The target is a DUF86 domain-containing protein from Methanoregulaceae. Its site is largely helical, with hydrophobic patches set among charged side chains.

Target sequence: MSEKRAYALFLYDMACAVDKILEYTKSLSRQNLLENELVKDAILRNIQVLGDAAKKVPPEFIASHQEIDWKGIAGLRDIITHQYFRVDWNILWTTIQEDLPPLSSTLHSLLERSLADDNGRSV

Starting antibody Fv: VH: EVQLVQSGAEVKKPGESLKISCKGSGYIFEDDFIGWVRQMPGKGLEWMGLIYPETSYAEYSPSFQGQVTISADKSITTAYLQWSSLKASDTAMYYCARTDEFDPNSDLSWGQGTLVTVSS VL: DIVMTQTPLSSPVTLGQPASISCRSSQSLLRILRNNYLSWLQQRPGQPPRLLIYEGSNRFSGVPDRFSGSGAGTDFTLKISRVEAEDVGVYYCMQNQQLLLTFGGGTKVEIK

This is the structural model for those sequences.
Amino acid sequence: MSEKRAYALFLYDMACAVDKILEYTKSLSRQNLLENELVKDAILRNIQVLGDAAKKVPPEFIASHQEIDWKGIAGLRDIITHQYFRVDWNILWTTIQEDLPPLSSTLHSLLERSLADDNGRSV
Amino acid sequence: EVQLVQSGAEVKKPGESLKISCKGSGYIFEDDFIGWVRQMPGKGLEWMGLIYPETSYAEYSPSFQGQVTISADKSITTAYLQWSSLKASDTAMYYCARTDEFDPNSDLSWGQGTLVTVSS
Amino acid sequence: DIVMTQTPLSSPVTLGQPASISCRSSQSLLRILRNNYLSWLQQRPGQPPRLLIYEGSNRFSGVPDRFSGSGAGTDFTLKISRVEAEDVGVYYCMQNQQLLLTFGGGTKVEIK
């Protein structure tokens, strides 16, 4: 498996996790989210998936793609750990509304370029 | 706990080569970036570049690209800063510094500095 | 490159009086979760730099509470509420939004 395919799989996992969070919340108000424990659990699981996938991206890719907020993704995962009794859902709601959509766009753009660059493979 | 211990002061002449070292301990050396900072006499801090020791991936600030070589030997937990031909303008204090890209709460850890003096 | 502009260059202060240092970045340092990629360093005479404040406002372990950081985005401030003799040195702001770090030009705090 080529090096491009290896990191593309992790970018794909990141994009899928972000897109699931956005899909689960797109028709909710903040109050509806605060009252929905099932959606909250689904969001937290996908934050963990996002963080775990990001940690598997090679450091060369991280260094060359600083348009992704790698430290911010790590910090997003840490919100679960720092608030061991409860998550601050007001902060997380703002992150979902303001920060995740541009992250999704960036991840999808990088995936499209990665796939286009694999033009030497015919399998 | 985390310690970065640098090699001793150097007095050199223009045109000579030099390799200074930074030995890390108290953490997993190969898992963190380690960088180099120049401080010219009476001047501020300048980030020169960094290396990821596990893969030896190095990246340089534009003004230092081609001027120095950053390397690491993870088997002895040591990073290096190297000149092939020193200039008098290379006279400065050089610090190594360590950071964890994936820990938003990590501190920047500093070595004690290596004074390099280049004069005729 | 993110340019960090620091003022003043020199801050002579009477013992026990406050000091205030400004730092401006050429682009927003705001991260996901609304924290900022801005640190403050202290360099005492003859010593390496040490971390005072990270993420714009968080005091590093062992730093006295007379040091505080504030600001967001592009404009940041370090305050020393009561300057003491051991606070003499040069203070730098630093961005760590990108792997290639950049520093402000430094502010020398000295007792007058």

All structures and binding changes here are computed from modelled interfaces, not measured. Numbering is sequential along each chain. Binder residues are marked heavy or light, and unmarked residues belong to the target. At the start, the heavy chain sits around Pro59 and Ile62, while light CDR-L1 reaches from Asp69 across Leu76 to Glu98. Each round is compared with the reference, the best design so far.

Round 1 makes light I32R and light Y37Q, and the variant is predicted to lose much of its affinity. In the reference, light Ile32 rests against Asp69, Gly72 and Asp99, while light Tyr37 hydrogen-bonds to Asp69 and the Gly72 backbone. The variant cannot be placed reliably, but arginine may fit poorly and glutamine may lack tyrosine's reach.

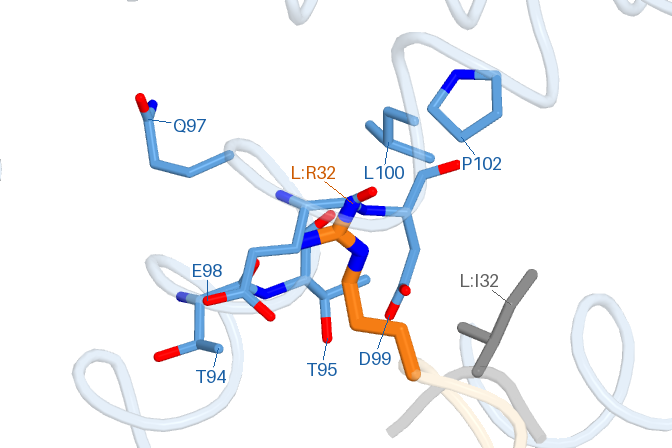
Light I32R laid onto the earlier design's pose near Thr95, Glu98 and Asp99, with the old side chain gray, the new one orange and target residues blue. Each close-up shows one of several predicted models, with close polar atoms joined by dashes; some don't hold up in repeat predictions, and the text doesn't count them.

In round 2, heavy Y57I with light I32N is predicted to be detrimental to binding. The pair replaces a CDR-H2 ring lying against Glu60 and Ala63 and puts a polar amide in place of light Ile32. Poorer packing is plausible at either spot, though no dependable pose emerges to show it.

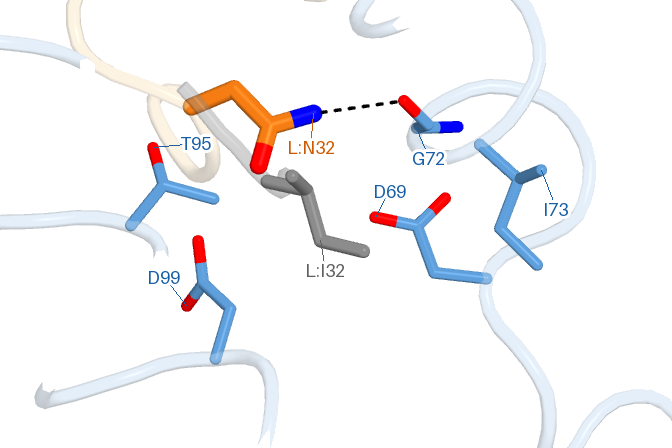
Light I32N with Asp69, Gly72 and Asp99.

After light I32L and light Q98I in round 3, the binder is expected to roughly match the reference in affinity. Light Leu32 keeps the backbone hydrogen bond to Asp69 and adds Ile73 to its neighbours, and light Ile98 in CDR-L3 settles against Gln66. Leucine seems an adequate stand-in, but neither substitution is kept.

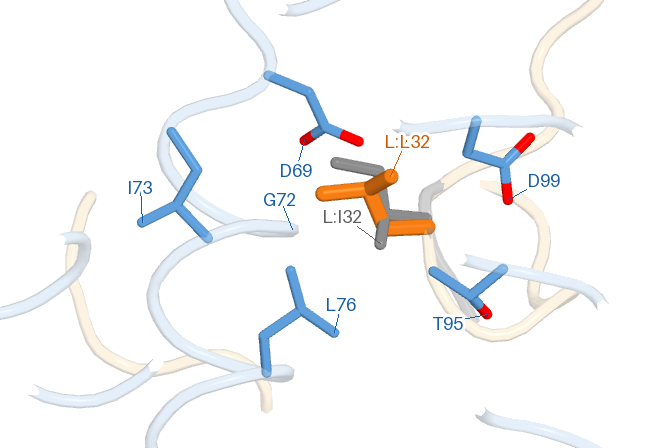
Light I32L with Asp69, Gly72, Ile73 and Asp99.

Round 4 pairs heavy P104R with light R34S, which keeps predicted binding steady. Heavy Pro104 in CDR-H3 touches Ala74, whereas arginine also reaches Gly75 and forms a salt bridge with Asp78. Light Ser34 gives up the bridge to Glu98. One bridge may offset the other, and the reference stands.

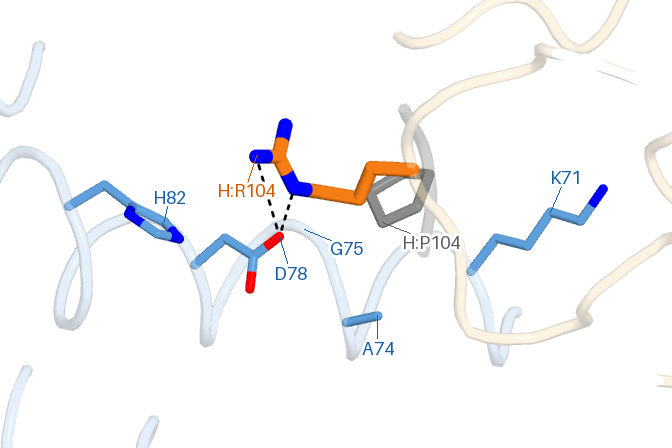
Heavy P104R with Ala74, Gly75 and Asp78.

With light R34Q and light Y37E in round 5, the binder's modelled hold loosens. There is no trustworthy pose, but the pair removes the positive partner of Glu98 and puts a carboxylate where tyrosine bonded to Asp69. Both changes could suit this acidic surface poorly.

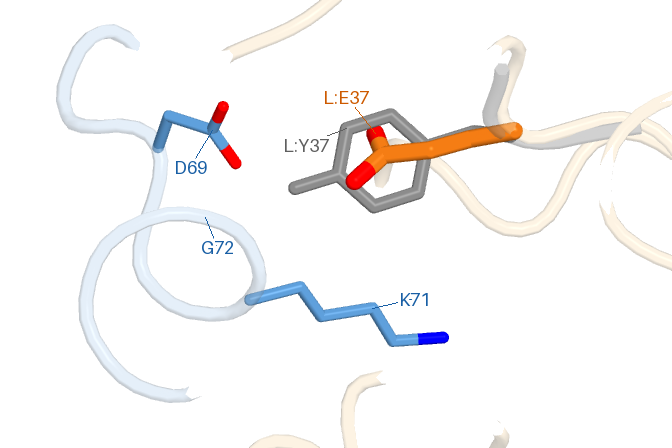
Light Y37E with Asp69, Lys71 and Gly72.

The round 6 variant, heavy Y57V with light L33E, is predicted to lose affinity. Light Leu33 normally covers Gly75, Leu76 and Ile79, a nonpolar patch where burying a charge should be costly. The ring beside Glu60 and Ala63 goes too, and with the pose uncertain, the cause stays open.

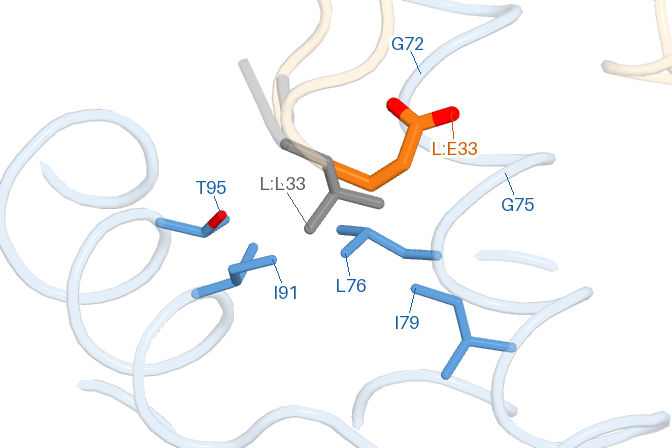
Light L33E with Gly75, Leu76 and Ile79.

In round 7, heavy Y57I with light L33V is computed to be strongly detrimental. Again the complex has no reliable geometry. Valine is hydrophobic but shorter than leucine and may fall short of Leu76 and Ile79, while isoleucine may replace the flat heavy Tyr57 ring badly.

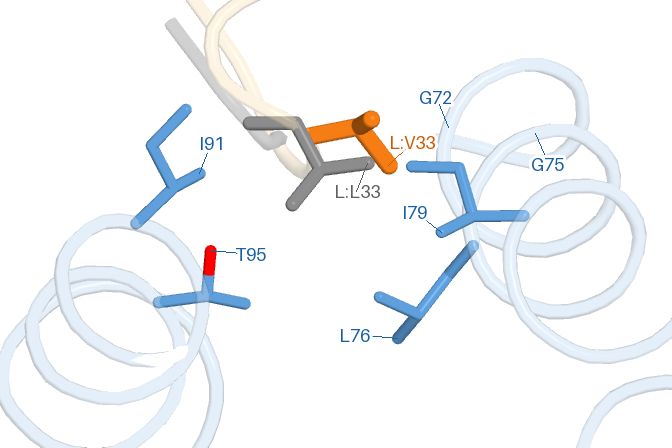
Light L33V with Gly75, Leu76 and Ile79.

After heavy E101P and light Q98L in round 8, the binder shows a predicted gain in affinity and becomes the reference. Heavy Glu101 lay against Ile62 and Lys71, yet proline only grazes Lys71, and light Leu98 stays as marginal to Gln66 as glutamine was. Neighbouring heavy Phe102 gains Ala74. Proline may favorably constrain CDR-H3, but the substituted residues' own contacts do not explain the gain.

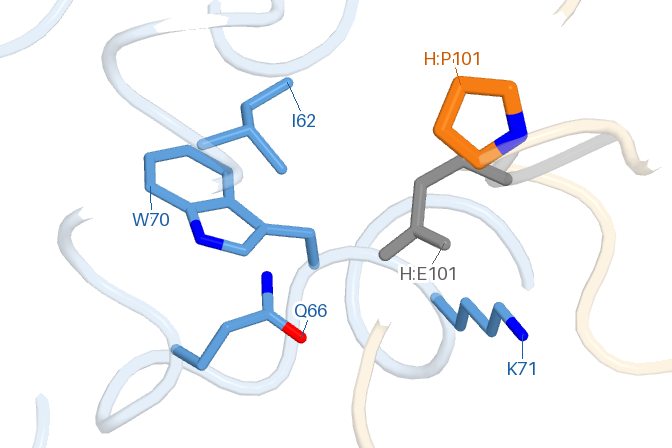
Heavy E101P with Ile62, Trp70 and Lys71.

Round 9 combines heavy P104A and light N96Q, which sharply lowers predicted binding. Alanine only brushes Gly75, where proline sat closely, and light Gln96 loses the backbone hydrogen bond to Lys71. Light Leu99 also loses its backbone bond to Gln66. New packing against Trp70 and Gln66 does not compensate, which suggests an unfavorable shift of CDR-L3.

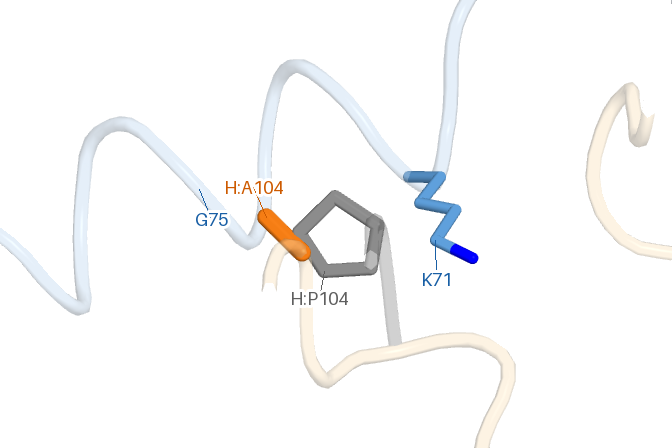
Heavy P104A with Lys71 and Gly75.

With heavy P104S and light R31G in round 10, the modelled hold tightens, and both are carried forward. Each position makes less contact: serine leaves Gly75 and just reaches Lys71, and glycine gives up most of arginine's contact with Asp69. Light Ile32, however, gains Ile73. Glycine may let CDR-L1 seat more closely, though the round cannot separate the two substitutions.

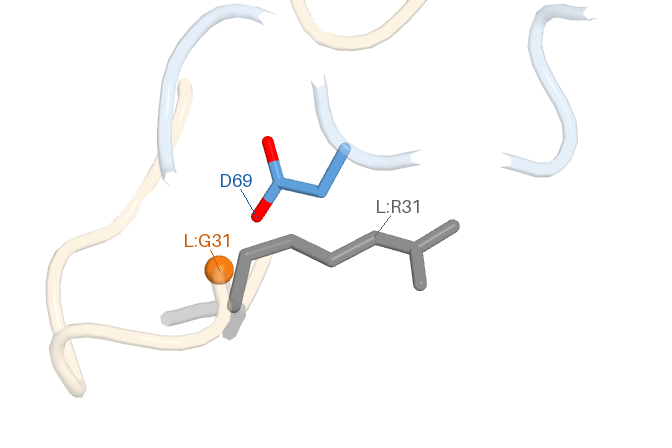
Light R31G with Asp69.

The round 11 variant, heavy Y57V with light R34Q, is expected to keep about the reference's affinity. Valine retains Glu60 but not Ala63. Light Arg34, by now bridging both Glu98 and Asp99, gives way to a glutamine that stays against Thr94 and hydrogen-bonds to Asp99. A neutral donor appears sufficient there, but neither change is adopted.

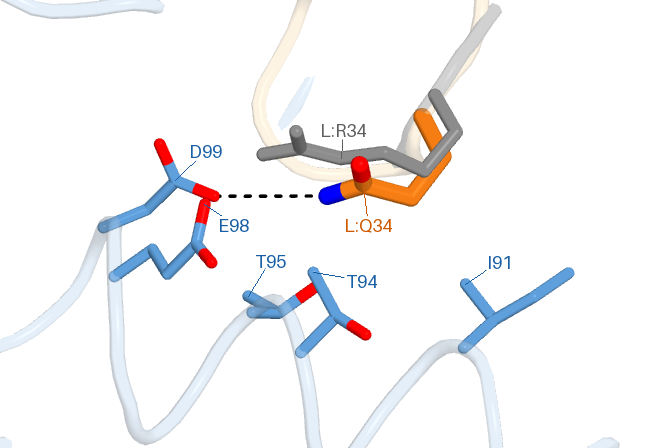
Light R34Q with Thr94, Glu98 and Asp99.

In round 12, light N96P with light L98Y is predicted to be detrimental. Proline makes a backbone hydrogen bond to Lys71, which asparagine only skims in this reference, and tyrosine meets Gln66 as leucine did. Heavy Thr55 also gains a bond to Glu60. These contacts do not account for the loss.

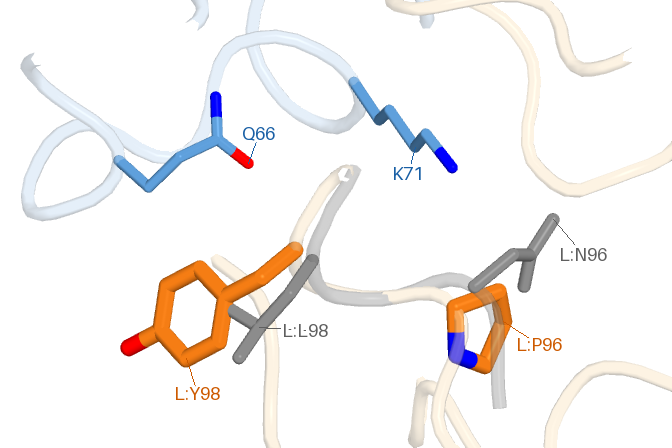
Light N96P and light L98Y with Gln66 and Lys71.

After heavy Y57H and heavy N105T in round 13, computed affinity rises, and this design becomes the reference. Histidine keeps Glu60 but releases Ala63, while heavy Glu59 now packs against Ala63 and hydrogen-bonds to Ser64. The smaller ring may make room for that neighbour. Heavy position 105 has no lasting target contact before or after, though an indirect contribution is possible.

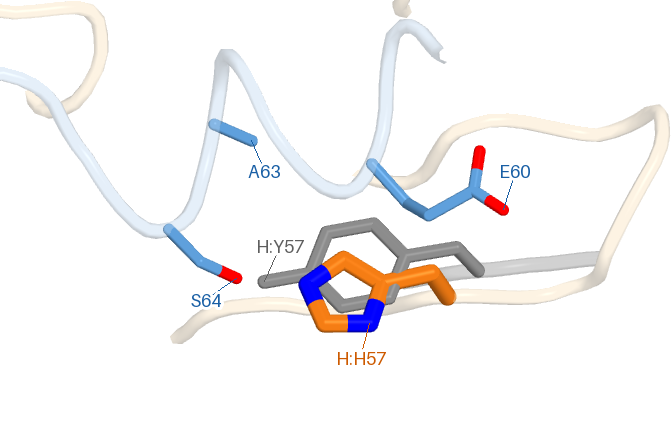
Heavy Y57H with Glu60, Ala63 and Ser64.

Round 14 brings light L33I and light R34Y, which leave predicted binding steady. Isoleucine holds Gly75 and Leu76 but misses Ile79. Tyrosine stays against Thr94 and exchanges the salt bridges for packing and a hydrogen bond at Asp99, apparently a fair trade. The reference is unchanged.

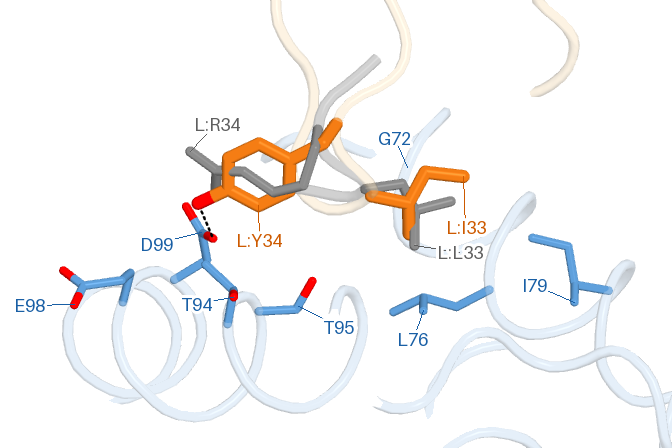
Light L33I and light R34Y with Leu76, Ile79, Thr94, Glu98 and Asp99.

With heavy D100E and light Y37E in round 15, the modelled hold loosens greatly. Light Glu37 loses tyrosine's hydrogen bonds and its packing against Lys71, and sits close to Asp69, where like charges probably repel. Heavy Glu100 loses a faint contact with Lys71. The reference's packing of heavy Pro101 against Ile62 and heavy Ser104 against Lys71 also disappears.

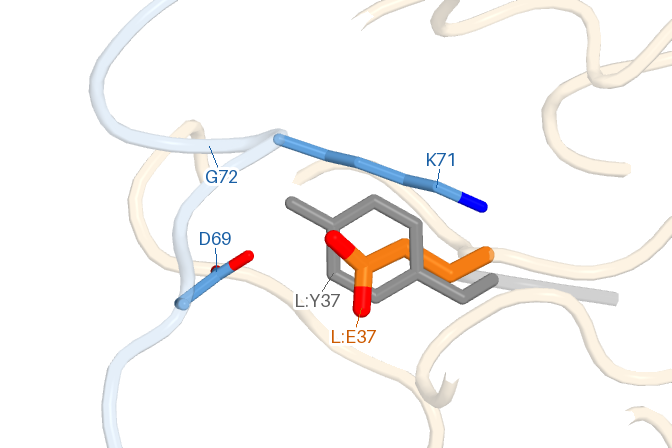
Light Y37E with Asp69, Lys71 and Gly72.

The round 16 variant, heavy F33Y with heavy H57Y, is predicted to lose affinity. In CDR-H1, heavy Tyr33 adds a hydrogen bond to the Pro59 backbone but leaves Ala63. Heavy Tyr57 reclaims Ala63, and heavy Glu59 loses both Ala63 and Ser64. This fits competition for space around Ala63, although either substitution could be responsible.

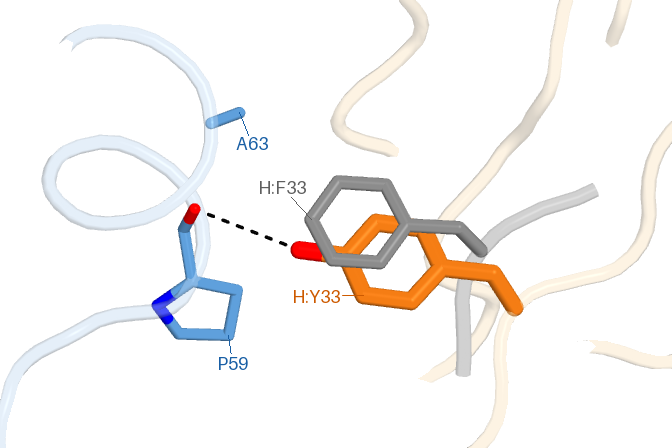
Heavy F33Y with Pro59 and Ala63.

In round 17, heavy D100E with light L33I is predicted to be neutral and is not kept. Heavy Glu100 grazes Lys71 as aspartate did, and light Ile33 again misses Ile79. Heavy Pro101 and heavy Ser104 lose the same contacts as in round 15 without evident cost, which points to light Y37E as the main cause of that earlier loss.

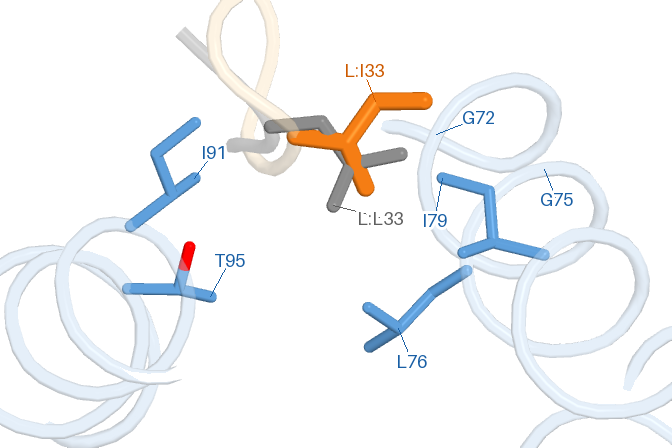
Light L33I with Gly75, Leu76 and Ile79.

The best design overall comes from round 13 and is predicted to bind far better than the start, with a confidently modelled interface. It carries heavy Y57H, E101P, P104S and N105T, together with light R31G and Q98L.

Final sequence: VH: EVQLVQSGAEVKKPGESLKISCKGSGYIFEDDFIGWVRQMPGKGLEWMGLIYPETSHAEYSPSFQGQVTISADKSITTAYLQWSSLKASDTAMYYCARTDPFDSTSDLSWGQGTLVTVSS VL: DIVMTQTPLSSPVTLGQPASISCRSSQSLLGILRNNYLSWLQQRPGQPPRLLIYEGSNRFSGVPDRFSGSGAGTDFTLKISRVEAEDVGVYYCMQNQLLLLTFGGGTKVEIK

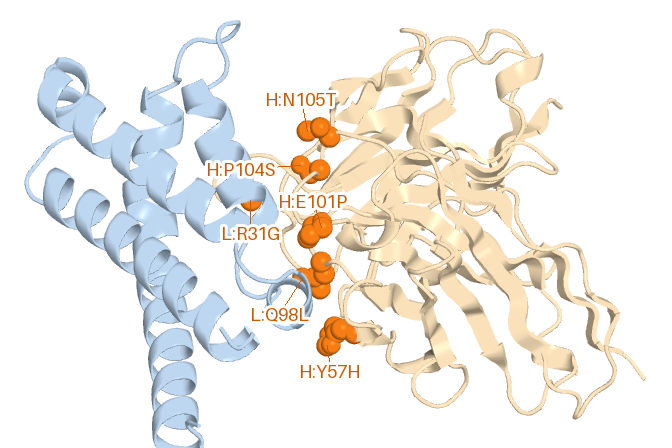
The whole final complex, with the target pale blue, the binder pale orange and side chains that differ from the start as orange spheres.

The predictions favor a binder that lays hydrophobic side chains along the target's helices and surrounds them with hydrogen bonds. In CDR-L1, that means isoleucine or leucine at light 32 near Gly72 and Ile73, leucine or isoleucine at light 33 over Gly75 and Leu76, and tyrosine at light 37 for Asp69 and Gly72. Light 34 is more permissive, accepting arginine, glutamine or tyrosine beside Asp99. In CDR-L3, the backbone bonds of light Asn96 to Lys71 and light Leu99 to Gln66 appear worth preserving.

Heavy Phe33 and heavy Tyr52 cover Pro59, and heavy Phe102, never varied, spans Ala54, Lys55, Ile62, Trp70 and Ala74. Around them, the predictions favor histidine at heavy 57 with heavy Glu59 reaching Ser64, proline at heavy 101 and serine at heavy 104, along with glycine at light 31. Each substitution arrived in a pair, so individual credit is uncertain, but every gain coincided with new contacts by a neighbouring residue.

The clearest thing to avoid is an acid at light 37. Predicted binding also falls in pairs containing glutamine there, a polar or charged residue at light 32, glutamate or valine at light 33, isoleucine at heavy 57, tyrosine at heavy 33, or a replacement for light Asn96.